# Designing a minibinder for an SMI1/KNR4 family protein

The target is an SMI1/KNR4 family protein from Polyangium.

Target sequence: MSIASVTKLLPKPARPEGASAKFGWAEVEGLFGHGLPSDYKAFIEEYGAGCLGGFVWILSPFAEELGAQLGRQSLARLEHLALLGSDSRFQMETSDPVVAPLLAKQAERRAALAAYPPRGQKWIAWAVLGDGGALYWLGVGAPDRWKVVYLGPPGEDGICPMPVELGGSTSAVLAALLSGKSQLPGAPEGFPGAPLGYVPVSKKKPPKWKAPAPVPVNKAMIQVVKLKKHRR

Starting minibinder: MDEEKEELVEEFLKALREIHKIYFSFTSRSYEENVKLAKEYVKKAIEKFKELYEKSGSDSLRSVIKLFIDKLSLVLKSI

Modelled complex:
């Protein structure tokens, strides 16, 4: 799938970060157990991991910074979403006559969020947002048909809003954001800004970060890259 | 009493929002630094609610505070 709709709007960085590594897409997709969207892969090859308009951070499986690493962020987001949205252990029930009504406003949305992500569907974060939200792929079967879904951060009621499907492929969503035809709720005024630019993740002041070692196959933690059902 | 419980709910929900923001926001900090700061925030929130628990003279208020301590403890264990 072509990324021309993006490349005509967004200048390429002189020094992309996480656009490649000693391993390639075959190794990445082998560890996932499935392919990834072809337009996303083409975008990463040209742009790497980086930031649009100071707000949208695109993740790469080749990024050395774990906060920009596709597998690490996707796993962390699945665990966090399960805890705050769908995990029954976090359900907020009480018989207290003052507190129960205050929490009841959330009950219908908590129940609906408990169904996300649906079992058996791919739920992979590919971009993270400055307000704590993220963009995900949601799908079954061929990666180029996966949907792009926005999930915002928790609101005043302490619960994430319902996920919102965005129209189009990964590259179509990016082009719509870059052209101003689509807006994310938490985006700062003037996003994506002018002139358009893509800031590679390495321009941040990185901590003492080290590339993660592969997790042994006999450990449950091997799931960082392969993405498995939610932990508890 | 009703106002105190409403304030506890507001503080608890605020804590959840801040934990999420710290844990997932892309900033100048690394992922490891975000995890560390989120854990520190959760621990401080738990300590604050424990202090309120000990100072409370009401069983119903203590029951509410314990609910929030238990949920924050679950968050701490999970991150």
């Amino acid at each position: 799938m072509s990324i021309a709709s993006v490349t005509k709007l967004l200048p390429k960085p002189a020094r992309p970060e996480g656009a490649s590594a000693k391993f390639g897409w075959a190794e990445v997709e082998g560890l996932f157990g499935h392919g990834l969207p072809s337009d996303y892969k083409a975008f990463i090859e040209e742009y790497g991991a980086g930031c649009l308009g100071g707000f949208v951070w695109i993740l790469s499986p080749f990024a050395e910074e774990l906060g920009a690493q596709l597998g690490r962020q996707s796993l962390a987001r699945l665990e966090h979403l399960a805890l705050l949205g769908s995990d029954s252990r976090f359900q907020m029930e009480t018989s207290d006559p003052v507190v129960a009504p205050l929490l009841a406003k959330q009950a219908e949305r908590r129940a609906a969020l408990a169904a996300y992500p649906p079992r058996g569907q791919k739920w992979i974060a590919w971009a993270v947002l400055g307000d704590g939200g993220a963009l995900y792929w949601l799908g079954v079967g061929a990666p180029d048909r996966w949907k792009v879904v926005y999930l915002g951060p928790p609101g005043e009621d302490g619960i994430c809003p319902m996920p919102v499907e965005l129209g189009g492929s990964t590259s179509a969503v990016l082009a719509a954001l870059l052209s101003g035809k689509s807006q994310l709720p938490g985006a700062p005024e003037g996003f994506p800004g002018a002139p358009l630019g893509y800031v590679p993740v390495s321009k941040k002041k990185p901590p003492k970060w080290k590339a993660p070692a592969p997790v042994p196959v006999n450990k449950a933690m091997i799931q960082v890259v392969k993405l498995k059902k939610h932990r508890r | 009493m009703d106002e105190e419980k409403e304030e506890l709910v507001e503080e608890f929900l605020k804590a959840l929002r801040e934990i999420h923001k710290i844990y997932f926001s892309f900033t100048s900090r690394s992922y490891e630094e975000n995890v560390k700061l989120a854990k520190e925030y959760v621990k401080k929130a738990i300590e604050k609610f424990k202090e309120l628990y000990e100072k409370s003279g009401s069983d119903s208020l203590r029951s509410v505070i314990k609910l929030f301590i238990d949920k924050l403890s679950l968050v701490l264990k999970s991150i």

Nothing here was tested experimentally, and all structures and effects on binding are a model's predictions.

## Helix 3 and the end of helix 1

In the first round, V64→A in the binder's helix 3 is predicted to weaken binding. Valine rests against the target's D96 and V99, whereas alanine only grazes V99, and the binder settles differently. The branched side chain probably fills space that a methyl group cannot, and the starting design remains the running best.

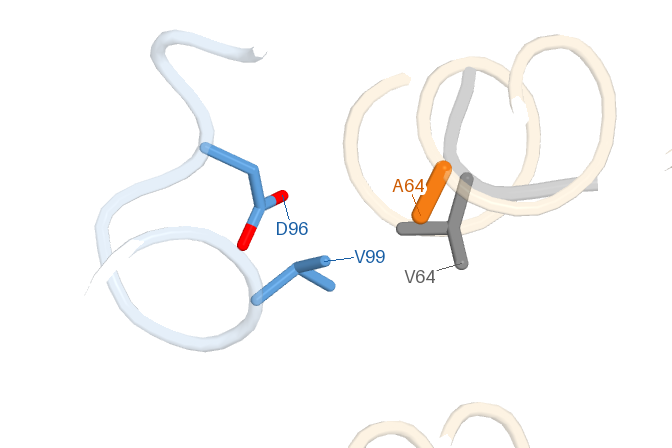
V64→A beside the target's D96 and V99, with the old side chain gray, the new one orange and target residues blue. Throughout, dashed lines are the polar contacts of just the one model drawn; the discussion ignores those that don't recur across predictions.

The paired replacement F24→E + E33→W underperforms by a wide margin in silico and is discarded. The binder's F24, in helix 1, lies against the target's A76, R77 and H80, while its E33, in helix 2, has no consistent partner. The variant cannot be placed reliably, so its contacts are unknown. Exchanging an interface ring for a charge is a plausible cause, but the tryptophan may also contribute.

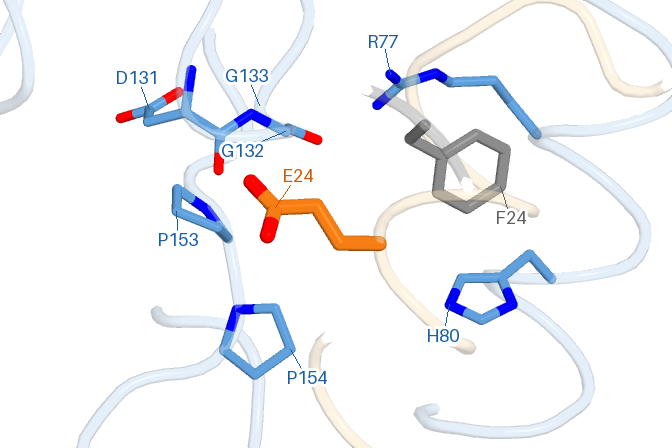
F24→E, laid onto the earlier pose, near the target's R77, H80, P153 and P154.

## The middle of helix 1

With R17→L, predicted binding is essentially unchanged. The binder's arginine touches G155 in a target loop, and leucine meets the neighboring P154 instead. The positive charge seems dispensable, but a hydrophobic substitute brings no advantage and is not kept.

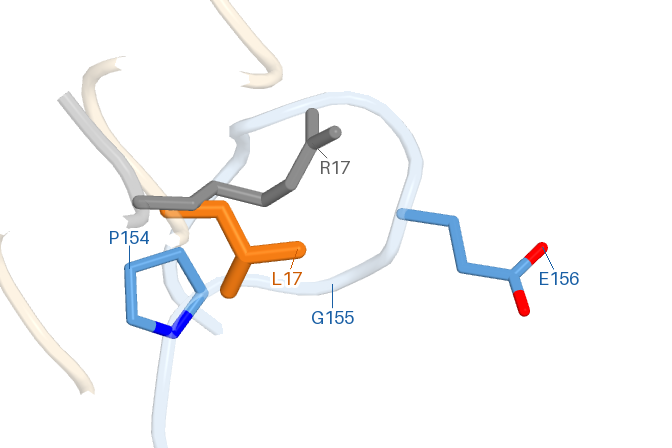
R17→L beside the target's P154, G155 and E156.

R17→G is predicted to strengthen binding and becomes the running best. Glycine merely brushes the target's P154 and G158, but the binder repositions: its K21 reaches the target's P153 as its H20 leaves that residue, and its F26 gains a backbone hydrogen bond to the target's W57. Glycine usually destabilizes a helix, yet here the absence of a side chain may permit a better fit against the target loop than arginine or leucine allows.

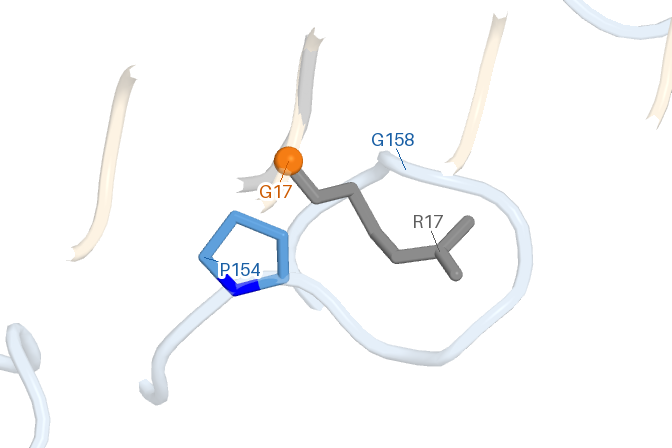
R17→G near the target's P154 and G158, with the old binder laid onto the new pose.

L13→F outperforms the running best in silico and is carried forward. In the glycine-bearing design, leucine touches the target's Q106 and D157; phenylalanine keeps Q106 and reaches M92, L103 and R110. As the binder adjusts, its L16 also meets the target's F90. The larger ring probably helps by extending to nonpolar surface that leucine misses.

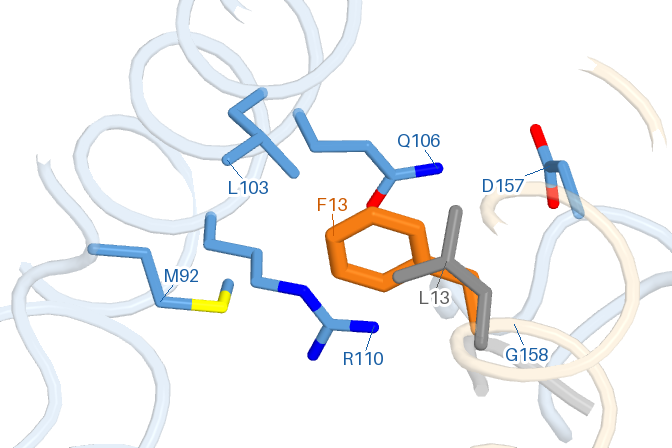
L13→F among the target's M92, L103, Q106 and R110.

Predicted binding is far weaker with F13→E + Y41→I, and the pair is rejected. Glutamate hydrogen-bonds to the target's Q106 but gives up M92, L103 and R110, and the binder adopts another orientation. Position 41, in binder helix 2, has no lasting target contact in either form. A carboxylate seems ill suited to this partly hydrophobic site, although the second replacement could also disturb the binder's fold.

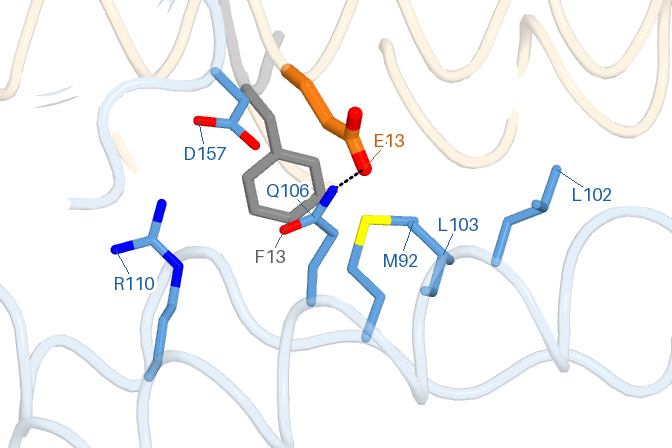
F13→E near the target's M92, L103, Q106 and R110.

## Helix 3 and the loop after helix 1

L74→E, in helix 3, performs about as well as the running best in silico and is not retained. Leucine contacts the target's R89 and F90, whereas glutamate lies against L83, with no salt bridge to R89. The binder moves, bringing its L16 and I19 onto the target's L84 while its F13 leaves the target's M92. These gains and losses may cancel.

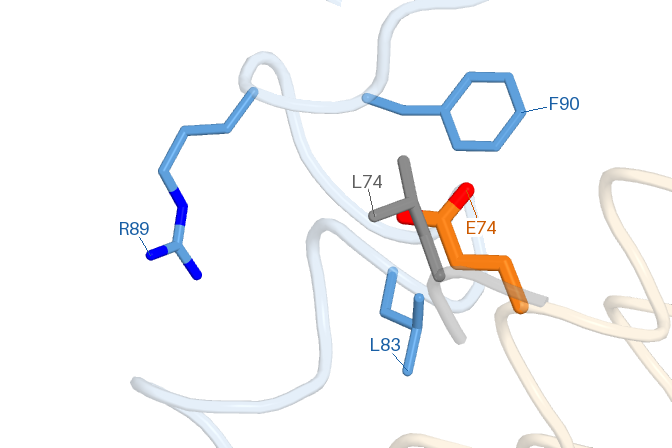
L74→E beside the target's L83, R89 and F90.

Together, F26→A + L74→I are predicted to strengthen binding, giving a new running best. In the binder's loop, alanine loses the ring's contacts with the target's E65, G67 and A68, but keeps W57 and V128 and adds a backbone-to-backbone hydrogen bond with L129. Isoleucine at 74 retains the target's R89 and exchanges F90 for L83. A small residue at 26 may let the loop approach the target's strand more closely, though neither replacement is tried alone and the credit cannot be divided.

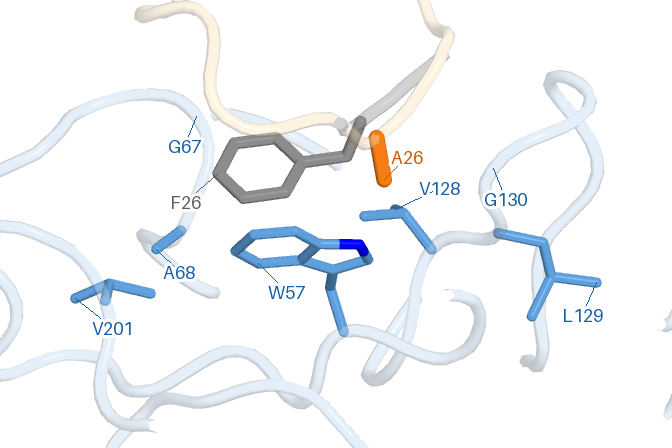
F26→A beside the target's W57, V128 and L129.

L67→F, also in helix 3, underperforms in silico and is dropped. Leucine touches the target's M92, and phenylalanine adds E93, T94 and L103. However, the binder is displaced: its L16 leaves the target's F90, and its A26 loses the hydrogen bond to the target's W57 and the side-chain contact with L129. The ring's local gains apparently come at the expense of the fit elsewhere.

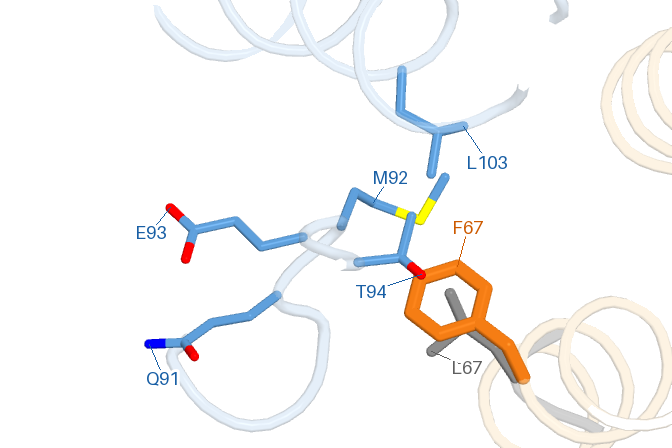
L67→F among the target's M92, E93, T94 and L103.

K71→M leaves predicted binding much the same, so lysine stays. This helix 3 lysine hydrogen-bonds to the target's backbone at R89 and Q91 and lies along F90 and M92; methionine keeps only the F90 contact. Those bonds may offer little net benefit, perhaps because they also require stripping water from a charged group.

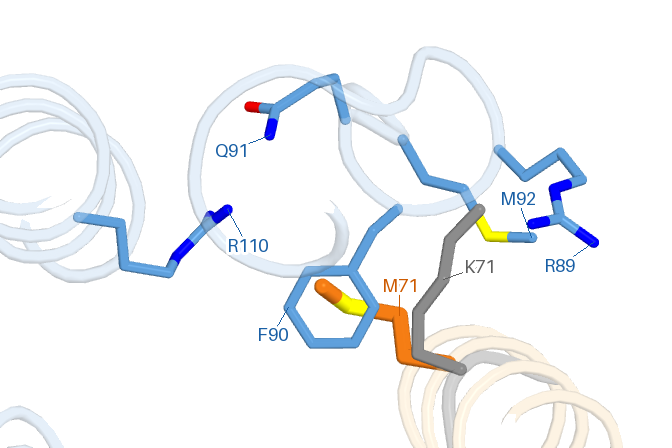
K71→M beside the target's R89, F90, Q91 and M92.

## The loop and helix 2

S28→K makes no appreciable difference in silico and is set aside. Both serine and lysine at this binder loop position only skim the target's W57, so the added length and charge appear to find no useful partner.

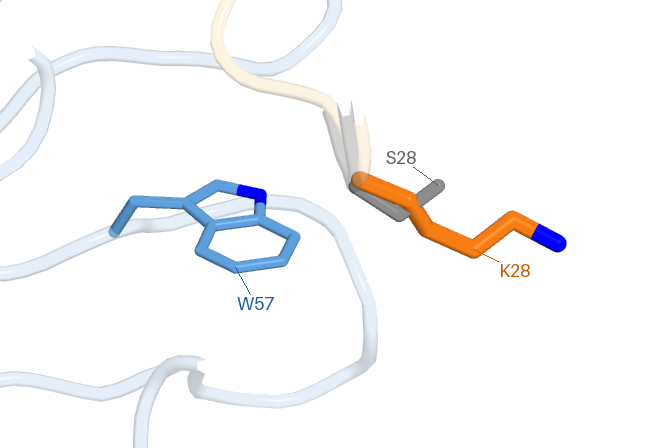
S28→K near the target's W57.

Predicted binding also holds steady with Y31→F in helix 2, which is not adopted. Phenylalanine preserves the backbone hydrogen bond to the target's E65 and the contacts with L66 and G67, losing only R72. The tyrosine hydroxyl therefore seems unnecessary.

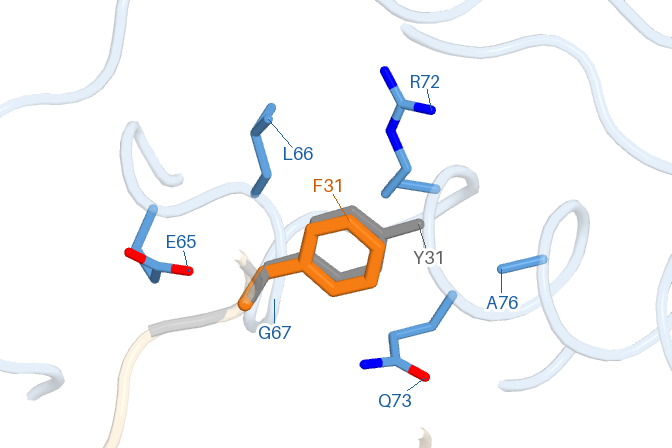
Y31→F near the target's E65, L66, G67 and R72.

E6→I + Y31→W is on a par with the running best in silico, and neither replacement is kept. Tryptophan holds the target's E65, L66 and G67 but trades R72 for A76. In helix 1, isoleucine touches the target's V98 where glutamate touched L102. Taken with the previous round, this suggests that position 31 accepts various aromatic rings.

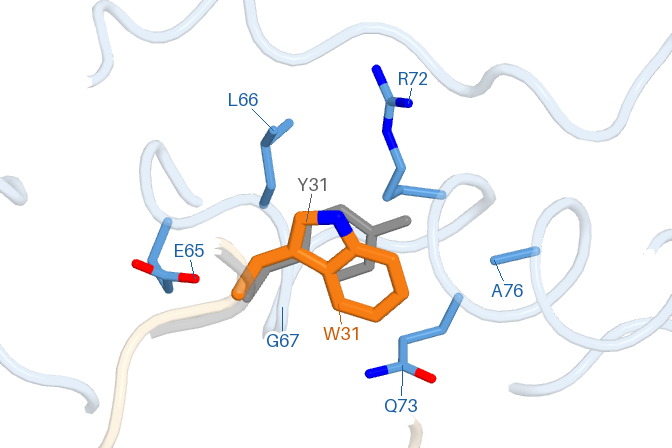
Y31→W near the target's E65, L66, G67, R72 and A76.

## The amino terminus and the start of helix 1

M1→D is predicted to leave binding about level and is not taken up. Neither residue engages the target consistently. Elsewhere, the binder's A26 loses its hydrogen bond to the target's W57, and the binder's E32 approaches the like-charged target E65; local contacts do not explain these distant changes.

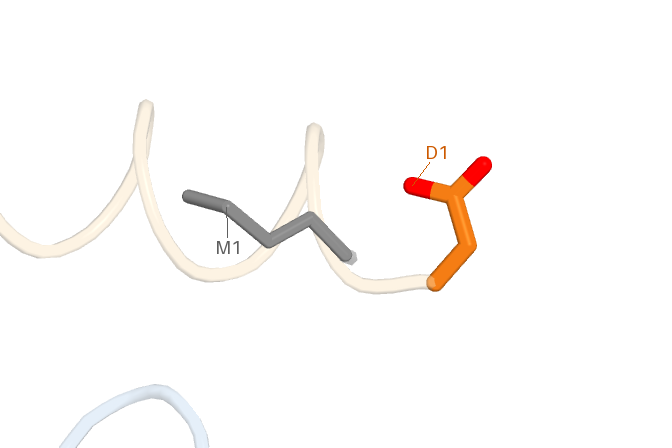
M1→D, with the old binder laid onto the new pose and no target residue close enough to be drawn.

With E6→L + Y23→V, both in helix 1, predicted binding is similar and the running best stands. Like isoleucine, leucine at 6 meets the target's V98 rather than L102. Valine at 23 loses tyrosine's faint contact with the target's H80. Added hydrophobicity at 6 shows no benefit in either pairing, although the accompanying replacements could mask an effect.

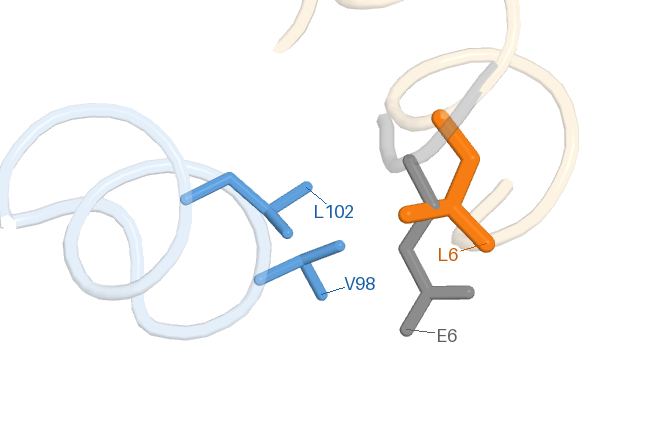
E6→L beside the target's V98 and L102.

V9→L is predicted to weaken binding and is rejected. Valine sits against V99 and L102 of a target helix; leucine keeps L102 but swaps V99 for L103. Meanwhile, the binder's F68 loses the target's M92 and L103. The longer side chain may crowd a patch that the binder's helices 1 and 3 share.

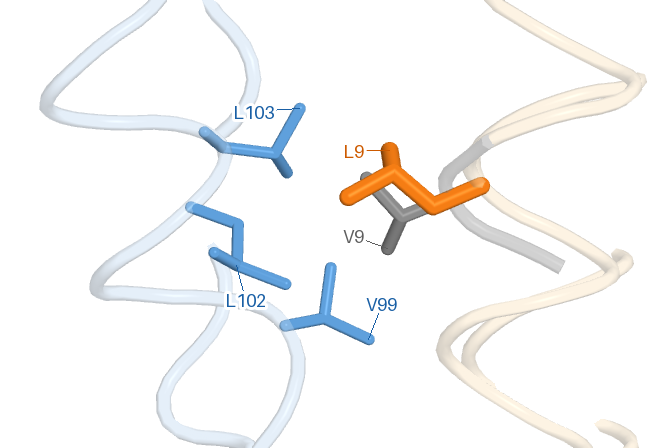
V9→L among the target's V99, L102 and L103.

## The interface as a whole

The best design overall carries L13→F + R17→G + F26→A + L74→I. Its predicted binding is far stronger than that of the starting design, and its interface is modelled with confidence.

Final minibinder: MDEEKEELVEEFFKALGEIHKIYFSATSRSYEENVKLAKEYVKKAIEKFKELYEKSGSDSLRSVIKLFIDKLSIVLKSI

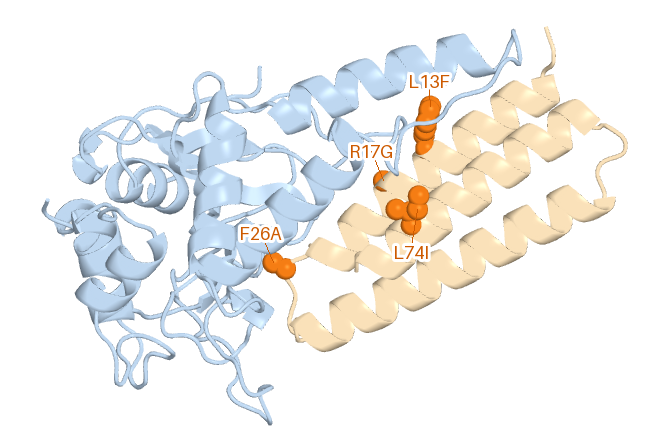
The final complex, with the target pale blue, the binder pale orange and side chains that differ from the start as orange spheres.

The predictions favor closely fitted nonpolar side chains over the target's M92, V99, L102 and L103: phenylalanine at binder position 13, valine at 9 and 64, and leucine at 67. Beside the target's P154 loop, they favor glycine at binder position 17. Alanine at 26, whose backbone bonds to the target's W57 and L129, is supported jointly with isoleucine at 74, against the target's L83 and R89.

The binder's F24 is worth preserving against the target's A76, R77 and H80, as are the untested contacts of binder K5 with target D96 and of binder H20 with target G132. Binder position 31 accepts any of the three aromatics tried, while 1, 28 and 71 tolerate their replacements without gain.

The predictions discourage shrinking binder position 64 or enlarging 9 or 67, even when enlargement adds local contacts. Glutamate at 13 or 24 is also best avoided, although each was assessed only alongside another replacement.